Reshaping a minibinder against the lactose-specific IIa component

The binder covered a long, helical face of the lactose-specific IIa component of the phosphotransferase system from Lactobacillales. This surface combined hydrophobic patches, rich in methionine and leucine, with a polar middle containing histidines, an aspartate and an asparagine. The binder, a 71-residue miniprotein, laid two helices along it.

Target sequence: MSDTKKADTQRLMQLIVKSSKVTSLAMQSMKSALAGDLSSARELLDEAKAKGVEAHNIQTEMIQLEIKGEASSPTLLAVHAQDHFMNSHLLLEMVGIVVEQQKQMKALQERVIKLEQVGETHE

Starting binder sequence: NKKEEIEADLEKLIQTNRELRLAFLILLAVSSSGDDDSSEALEEAEEIAERFIRRRNELDEKLFKVIEEDD

Predicted structure:
């Protein structure tokens, strides 16, 4: 494998690893939110976003090398890495929406509980 | 040989990504529905997505090992 192809392959593997971490953290965030642990959900979501920036930086570097004509030809490994990257970012956006919805649901539930307690004391 | 093994592993990974993309879209649809059984359906959709994620991780690790052995 040429030095250019070896560097491209390592870059693609790093993009896969970082995108996989985004997916893992995002799924953990959603599980925490659905379990009612919104503090953990937010921390995990922020961590997933930070890892997403790392993955994006690799993607940006790959684009710059391609524009300079310094990237090797597209491969199936590159397609797989792009699928990883795109799927992880879709999931990240979805989980952000789910976490916000769970936050608002919890806030509403707390208001209902207060209203029920007030109603009980009036009896 | 190694070329055939890498090609076969990549074909499996491409298929797994298609399944994962579908699983994520289903998870979004269930999370948005607001139907009376949405909590249980959401947990099931999450479990399915996690199962495919685990399969992809295993295939990725196998592929990386084969690629690194080619050094």
């Amino acid at each position: 494998m040429s030095d250019t192809k070896k560097a491209d392959t390592q870059r693609l593997m790093q993009l896969i690893v970082k995108s996989s971490k985004v997916t893992s953290l995002a799924m953990q965030s959603m599980k925490s939110a659905l379990a009612g642990d919104l503090s953990s959900a937010r921390e995990l979501l922020d961590e997933a976003k930070a890892k997403g920036v790392e993955a994006h930086n690799i993607q940006t570097e790959m684009i710059q090398l391609e524009i300079k004509g310094e990237a090797s030809s597209p491969t199936l490994l590159a397609v797989h890495a792009q699928d990883h990257f795109m799927n992880s970012h879709l999931l990240l956006e979805m989980v952000g929406i789910v976490v916000e919805q769970q936050k608002q649901m919890k806030a509403l539930q707390e208001r209902v509980i207060k209203l029920e307690q007030v109603g009980e004391t009036h009896e | 040989n190694k070329k055939e093994e890498i090609e076969a592993d990549l074909e499996k990974l491409i298929q797994t990504n298609r399944e994962l993309r579908l699983a994520f879209l289903i998870l979004l649809a269930v999370s948005s529905s607001g139907d009376d059984d949405s909590s249980e359906a959401l947990e099931e959709a999450e479990e399915i997505a996690e199962r495919f994620i685990r399969r992809r991780n295993e295939l990725d690790e196998k592929l990386f090992k084969v690629i690194e052995e080619d050094d």

All structures and binding outcomes here were computed from models of the interface, not measured. Each round made substitutions in the binder and was compared with the baseline, the best design up to that point.

The first round combined L13Q and E46D, and predicted binding was greatly impaired. The binder's L13 had rested against target H80, and its E46 against target K31. The variant could not be placed confidently on the target. Either a more polar position 13 or a shorter position 46 could have been responsible.

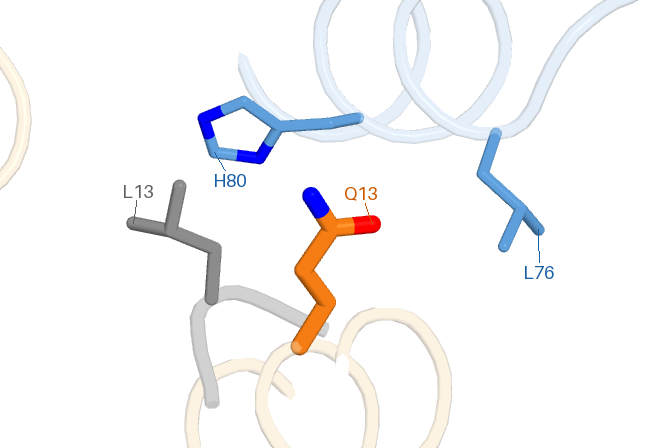
L13Q laid onto the earlier design's pose near target L76 and H80, with the old side chain gray, the new one orange and target residues blue. Each close-up shows one of several predicted models, with close polar atoms joined by dashes; the description keeps to bonds found in a majority of the models.

Relative to the baseline, R21K was predicted to bind far worse. On the first helix, R21 had formed a salt bridge with target D83 and a hydrogen bond to N87, whereas the variant had no reliable pose. Lysine keeps the charge but lacks arginine's broad guanidinium group, which may have been needed to reach both partners.

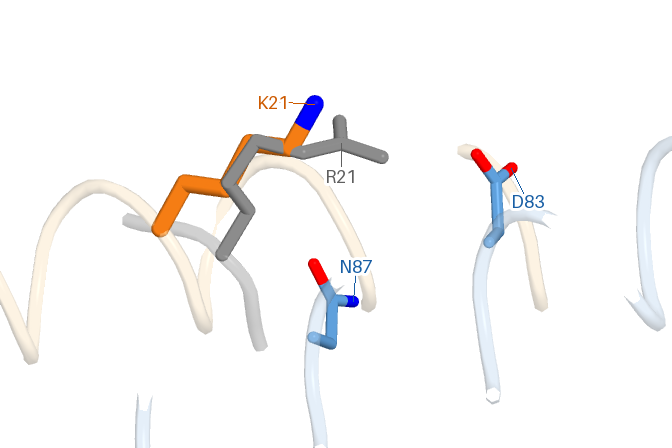
R21K laid onto the earlier design's pose, beside target D83 and N87.

Following L63F, the complex showed much weaker predicted binding. L63, on the second helix, had only grazed target L77, and the variant's placement was uncertain. So light a contact does not explain the loss, though a rigid ring may have been hard to accommodate.

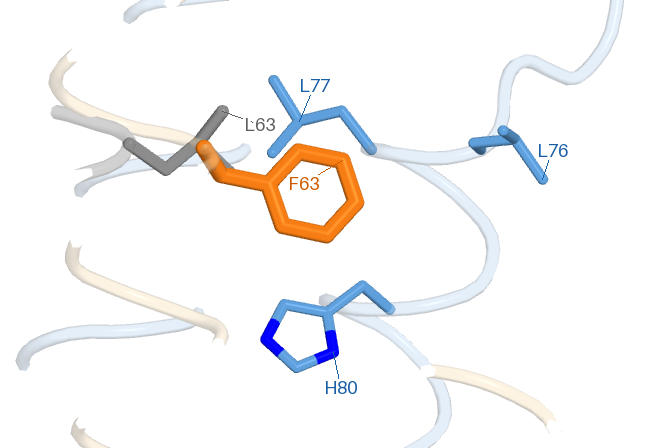
L63F with target L76, L77 and H80.

When it came to D60H, modelled binding got far worse. From the second helix, D60 had hydrogen-bonded to both target H80 and H84. With histidine there, no dependable pose emerged. A small carboxylate can accept hydrogen bonds from two neighbours, an arrangement that a bulkier, mostly neutral ring probably could not reproduce.

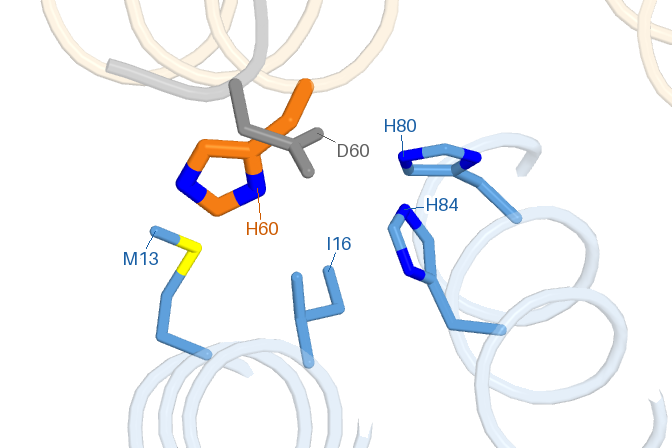
D60H with target M13, I16, H80 and H84.

The F64I variant was impaired in predicted binding. The second helix's F64 had covered target M13, I16 and V17, while the variant's position was unresolved. Isoleucine is also hydrophobic, so the patch seemed to need the ring's breadth as well.

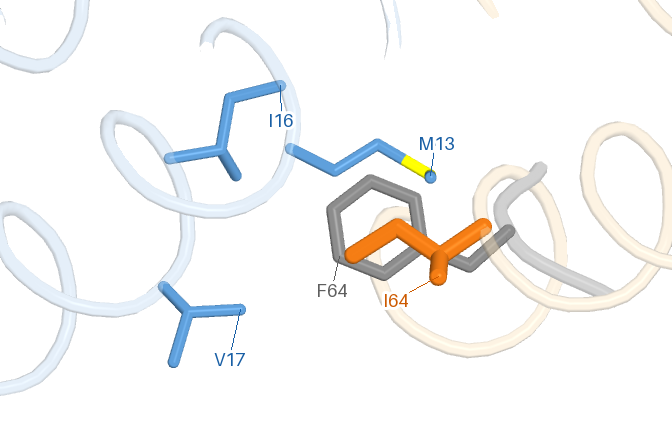
F64I with target M13, I16 and V17.

Against the baseline, D60L with E68M was expected to bind far worse, and no convincing pose was found. Leucine could not make D60's hydrogen bonds to the target histidines, a plausible cause. However, E68 had packed against target M13, and the effect of replacing it could not be separated.

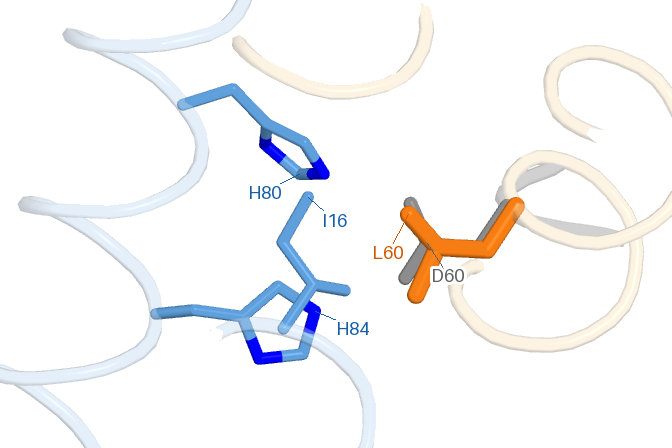
D60L laid onto the earlier design's pose, near target I16, H80 and H84.

After S31H and D60V, predicted binding dropped steeply, again without a trustworthy pose. The binder's S31 had only skimmed target V98 and Q101, whereas D60 had linked H80 and H84. Valine's inability to hydrogen-bond through its side chain was the likelier problem, although the added histidine may have contributed.

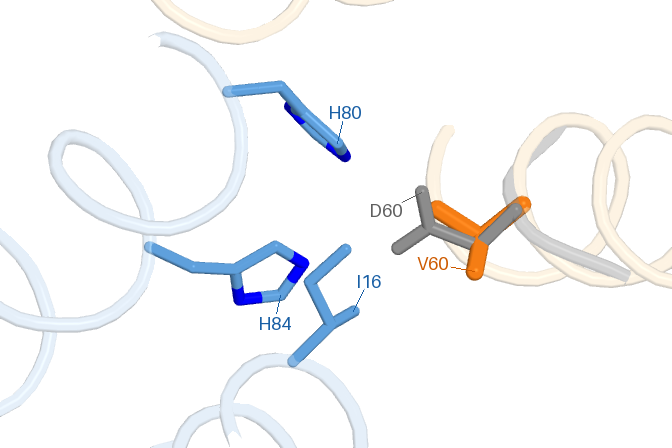
D60V laid onto the earlier design's pose, near target I16, H80 and H84.

With N17D, modelled binding got better, and this variant became the baseline. On the first helix, N17 had hydrogen-bonded to target H80 and packed against D83. Aspartate kept both contacts and added a backbone hydrogen bond to target N87. It also brought a negative charge close to D83, normally a cost. A stronger interaction with H80, or the nearby positive charge of binder R21, may have compensated.

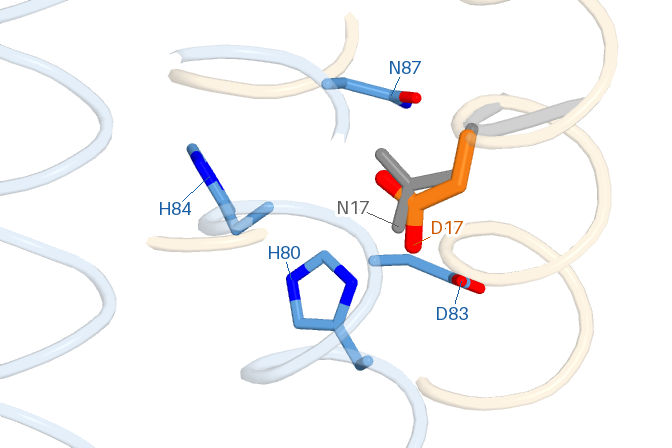
N17D with target H80, D83, H84 and N87.

In binding terms, the variant carrying E50I and N57R was predicted to be severely impaired, and its pose was uncertain. On the second helix, E50 had packed on target M27 and formed a salt bridge with K31, while N57 had hydrogen-bonded to target S20. Losing the charge pair or crowding the small serine could each have hurt.

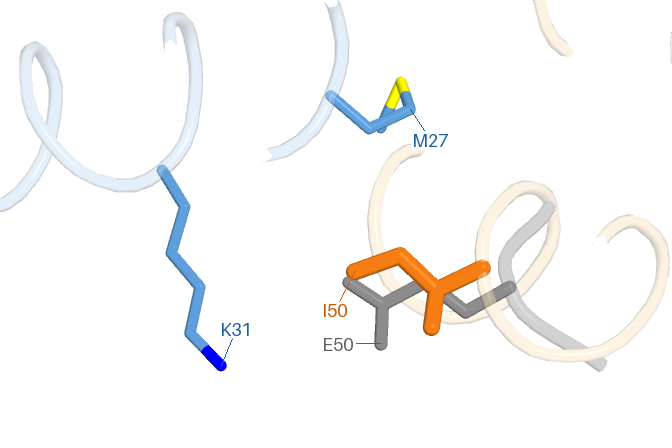
E50I with target M27 and K31.

Compared with the baseline, E46P with E50A was predicted to bind worse. Position 46 only brushed target M27, K31 and L34, both before and after. Alanine at 50 lost the packing on M27 and the salt bridge to K31, although binder E47 picked up a bridge to that lysine. The replacement apparently fell short, and proline may also have strained the helix.

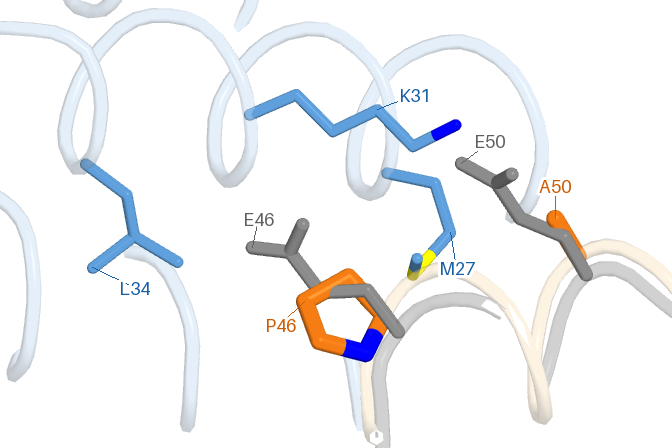
E46P and E50A with target M27, K31 and L34.

Following L28F, the complex showed improved predicted binding, and the substitution joined N17D in the baseline. L28, on the first helix, had packed only on target M94. Phenylalanine kept that contact and reached I97 and V98 too, presumably burying more of this hydrophobic patch.

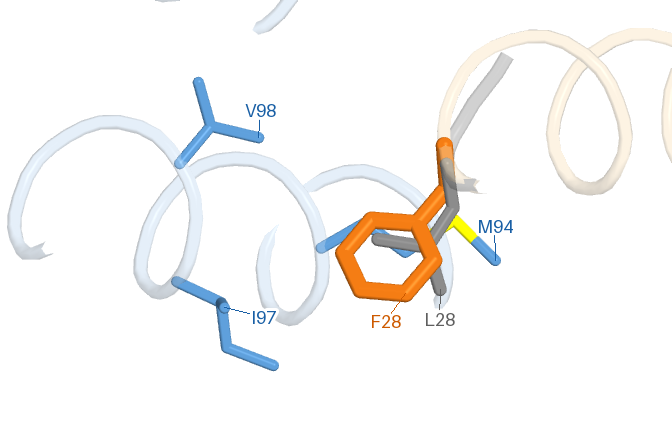
L28F with target M94, I97 and V98.

As for L10F with L20G, computed binding got much worse, with no secure placement. The binder's L10 had nestled against target L76 and L77, while its L20 lay just within reach of target N87. The ring may have fitted poorly, or glycine may have loosened the first helix.

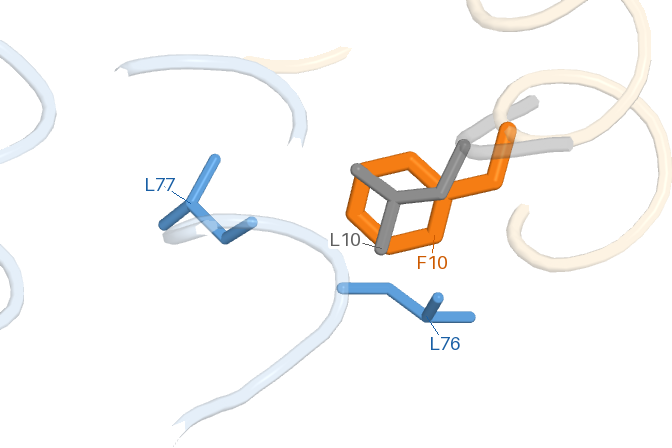
L10F with target L76 and L77.

The D71E variant was essentially unchanged in predicted binding and was not kept. At the binder's tail, D71 had formed a salt bridge with target K6, whereas glutamate made no lasting contact. An exposed charge pair at a flexible end probably contributed little.

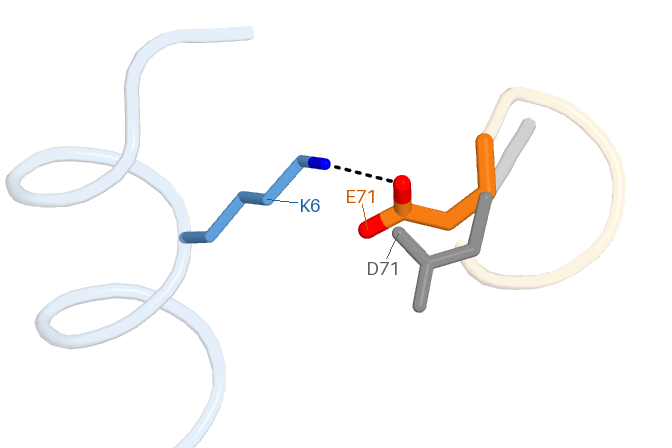
D71E with target K6.

Relative to the baseline, E46M with R56I was predicted to bind better, and both were carried forward. E46 had made only glancing contact with target K31 and L34, but methionine packed on M27, M30 and K31. R56 had packed on target H80 and H84 and hydrogen-bonded to H84, while isoleucine retained only the H84 packing. Methionine's added hydrophobic contact was an appealing explanation, but neither substitution was tested alone.

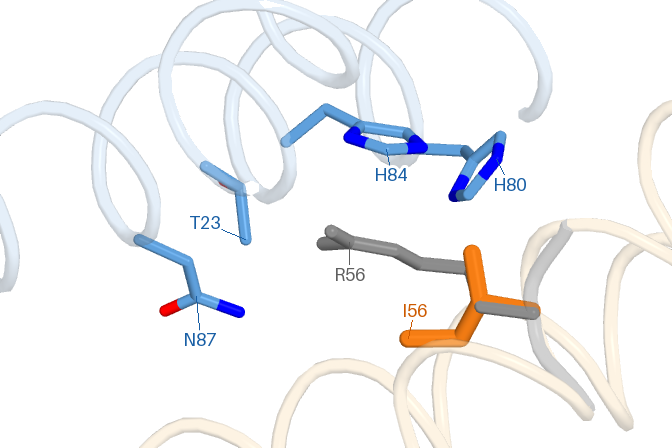
R56I with target T23, H80, H84 and N87.

Following S32V, predicted binding stayed about the same, and the baseline stood. On the first helix, serine had scarcely reached target Q101, and valine packed against it. Nonpolar contact with a polar residue at the interface's edge seemed to offer little.

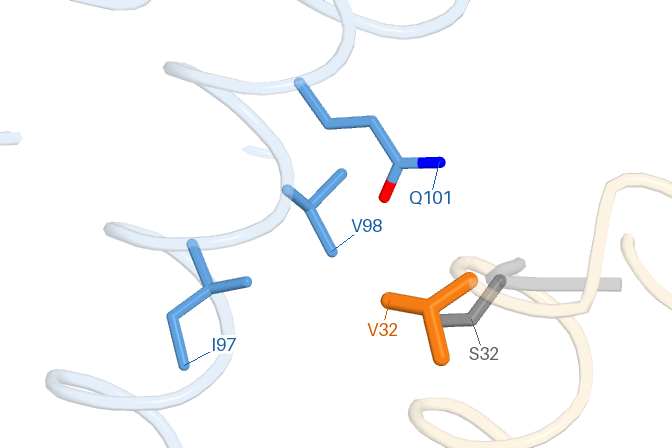
S32V with target I97, V98 and Q101.

When it came to D60E, modelled binding got far worse, and the variant lacked a credible pose. Glutamate preserved the charge that had faced target H80 and H84 but added one methylene group. Together with the histidine, leucine and valine variants, this suggested that the site required aspartate's short reach as well as its chemistry.

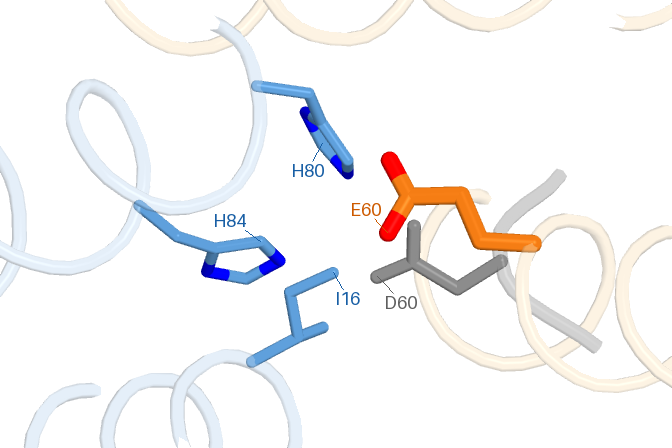
D60E laid onto the earlier design's pose, near target I16, H80 and H84.

Predicted binding was impaired in the variant with F24Q and L27I, both on the first helix. Glutamine kept F24's contacts with target N87, L91 and M94 and added a hydrogen bond to the N87 backbone, but it set a polar group against hydrophobic residues. Binder L27 had packed on target M27 and M30, whereas isoleucine merely grazed M30. Binder R21 also lost its packing on N87. Poorer hydrophobic coverage probably outweighed the new bond.

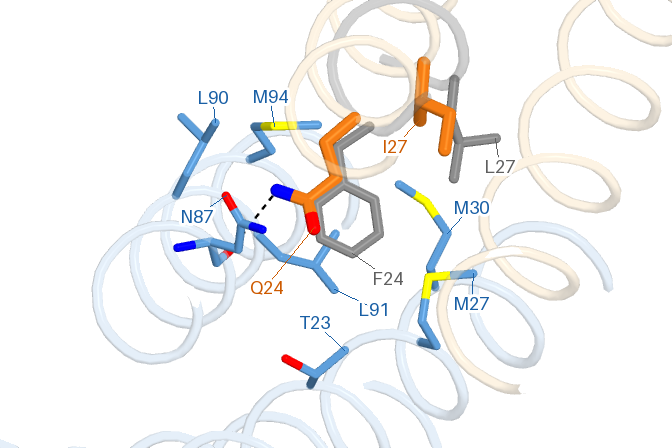
F24Q and L27I with target T23, M27, M30, N87, L90, L91 and M94.

Against the baseline, S32V with D37A was expected to bind about the same, so neither was retained. Valine again packed on target Q101, and loop position 37 had no stable target contact in either form. Binder L25 gained packing on target M94 as F24 lost it, apparently an even trade.

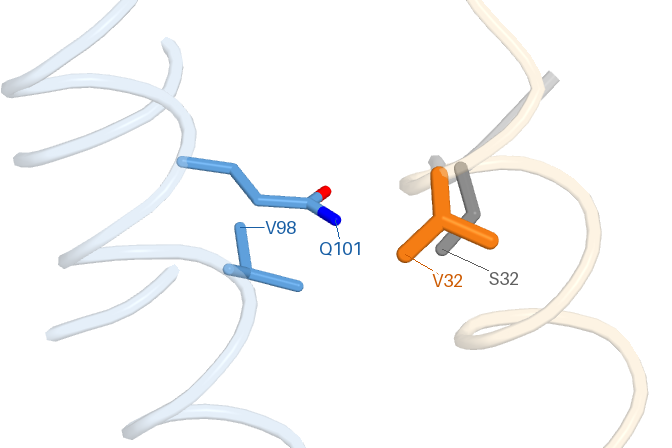
S32V with target V98 and Q101.

After L10F and S31D, the complex showed greatly impaired predicted binding. Phenylalanine packed on target L76 and L77 as leucine had. Binder S31 had lightly touched target M30 and V98, and aspartate now pressed a charge against the hydrophobic V98. Elsewhere, binder I14 lost contact with target L76, and binder I67 gained contact with target M13. Both L10F variants fared badly, casting suspicion on the ring, but each carried another plausible liability.

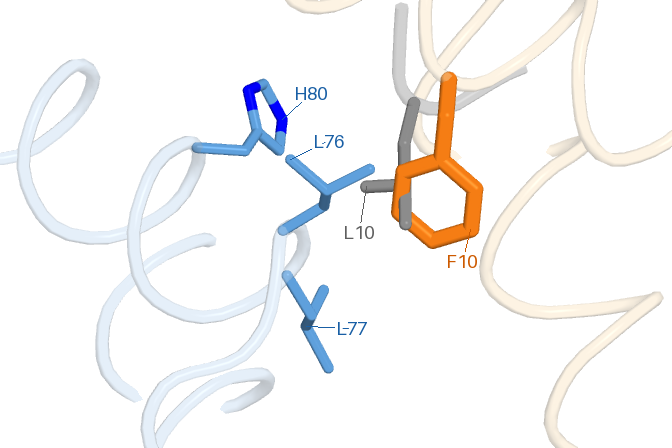
L10F with target L76, L77 and H80.

The best design overall carried N17D, L28F, E46M and R56I. It had a confidently modelled interface and was predicted to bind far better than the starting design.

Final binder sequence: NKKEEIEADLEKLIQTDRELRLAFLILFAVSSSGDDDSSEALEEAMEIAERFIRRINELDEKLFKVIEEDD

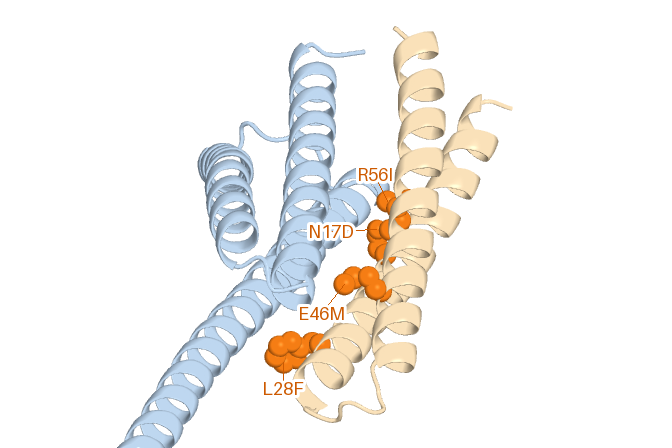
The whole final complex, with the target pale blue, the binder pale orange and side chains that differ from the start as orange spheres.

At the polar centre of this target, the predictions favored precisely sized side chains: binder D60 between target H80 and H84, D17 at H80, and R21 spanning D83 and N87. Even conservative replacements at 21 and 60 were best avoided. Around that centre, they favored broad hydrophobic coverage, with binder F64 over target M13, I16 and V17, and F28 over M94, I97 and V98.

Paired substitutions gave less certain support for binder F24 against target L91 and M94, L27 and M46 against M27 and M30, I56 against H84, E50 pairing with K31, N57 bonding to S20, and leucines at 10 and 13 against L76, L77 and H80. The predictions disfavored phenylalanine at binder position 63 and possibly 10, and hinted against polar groups on the hydrophobic patches. Changes at binder positions 32, 37 and 71 made little predicted difference.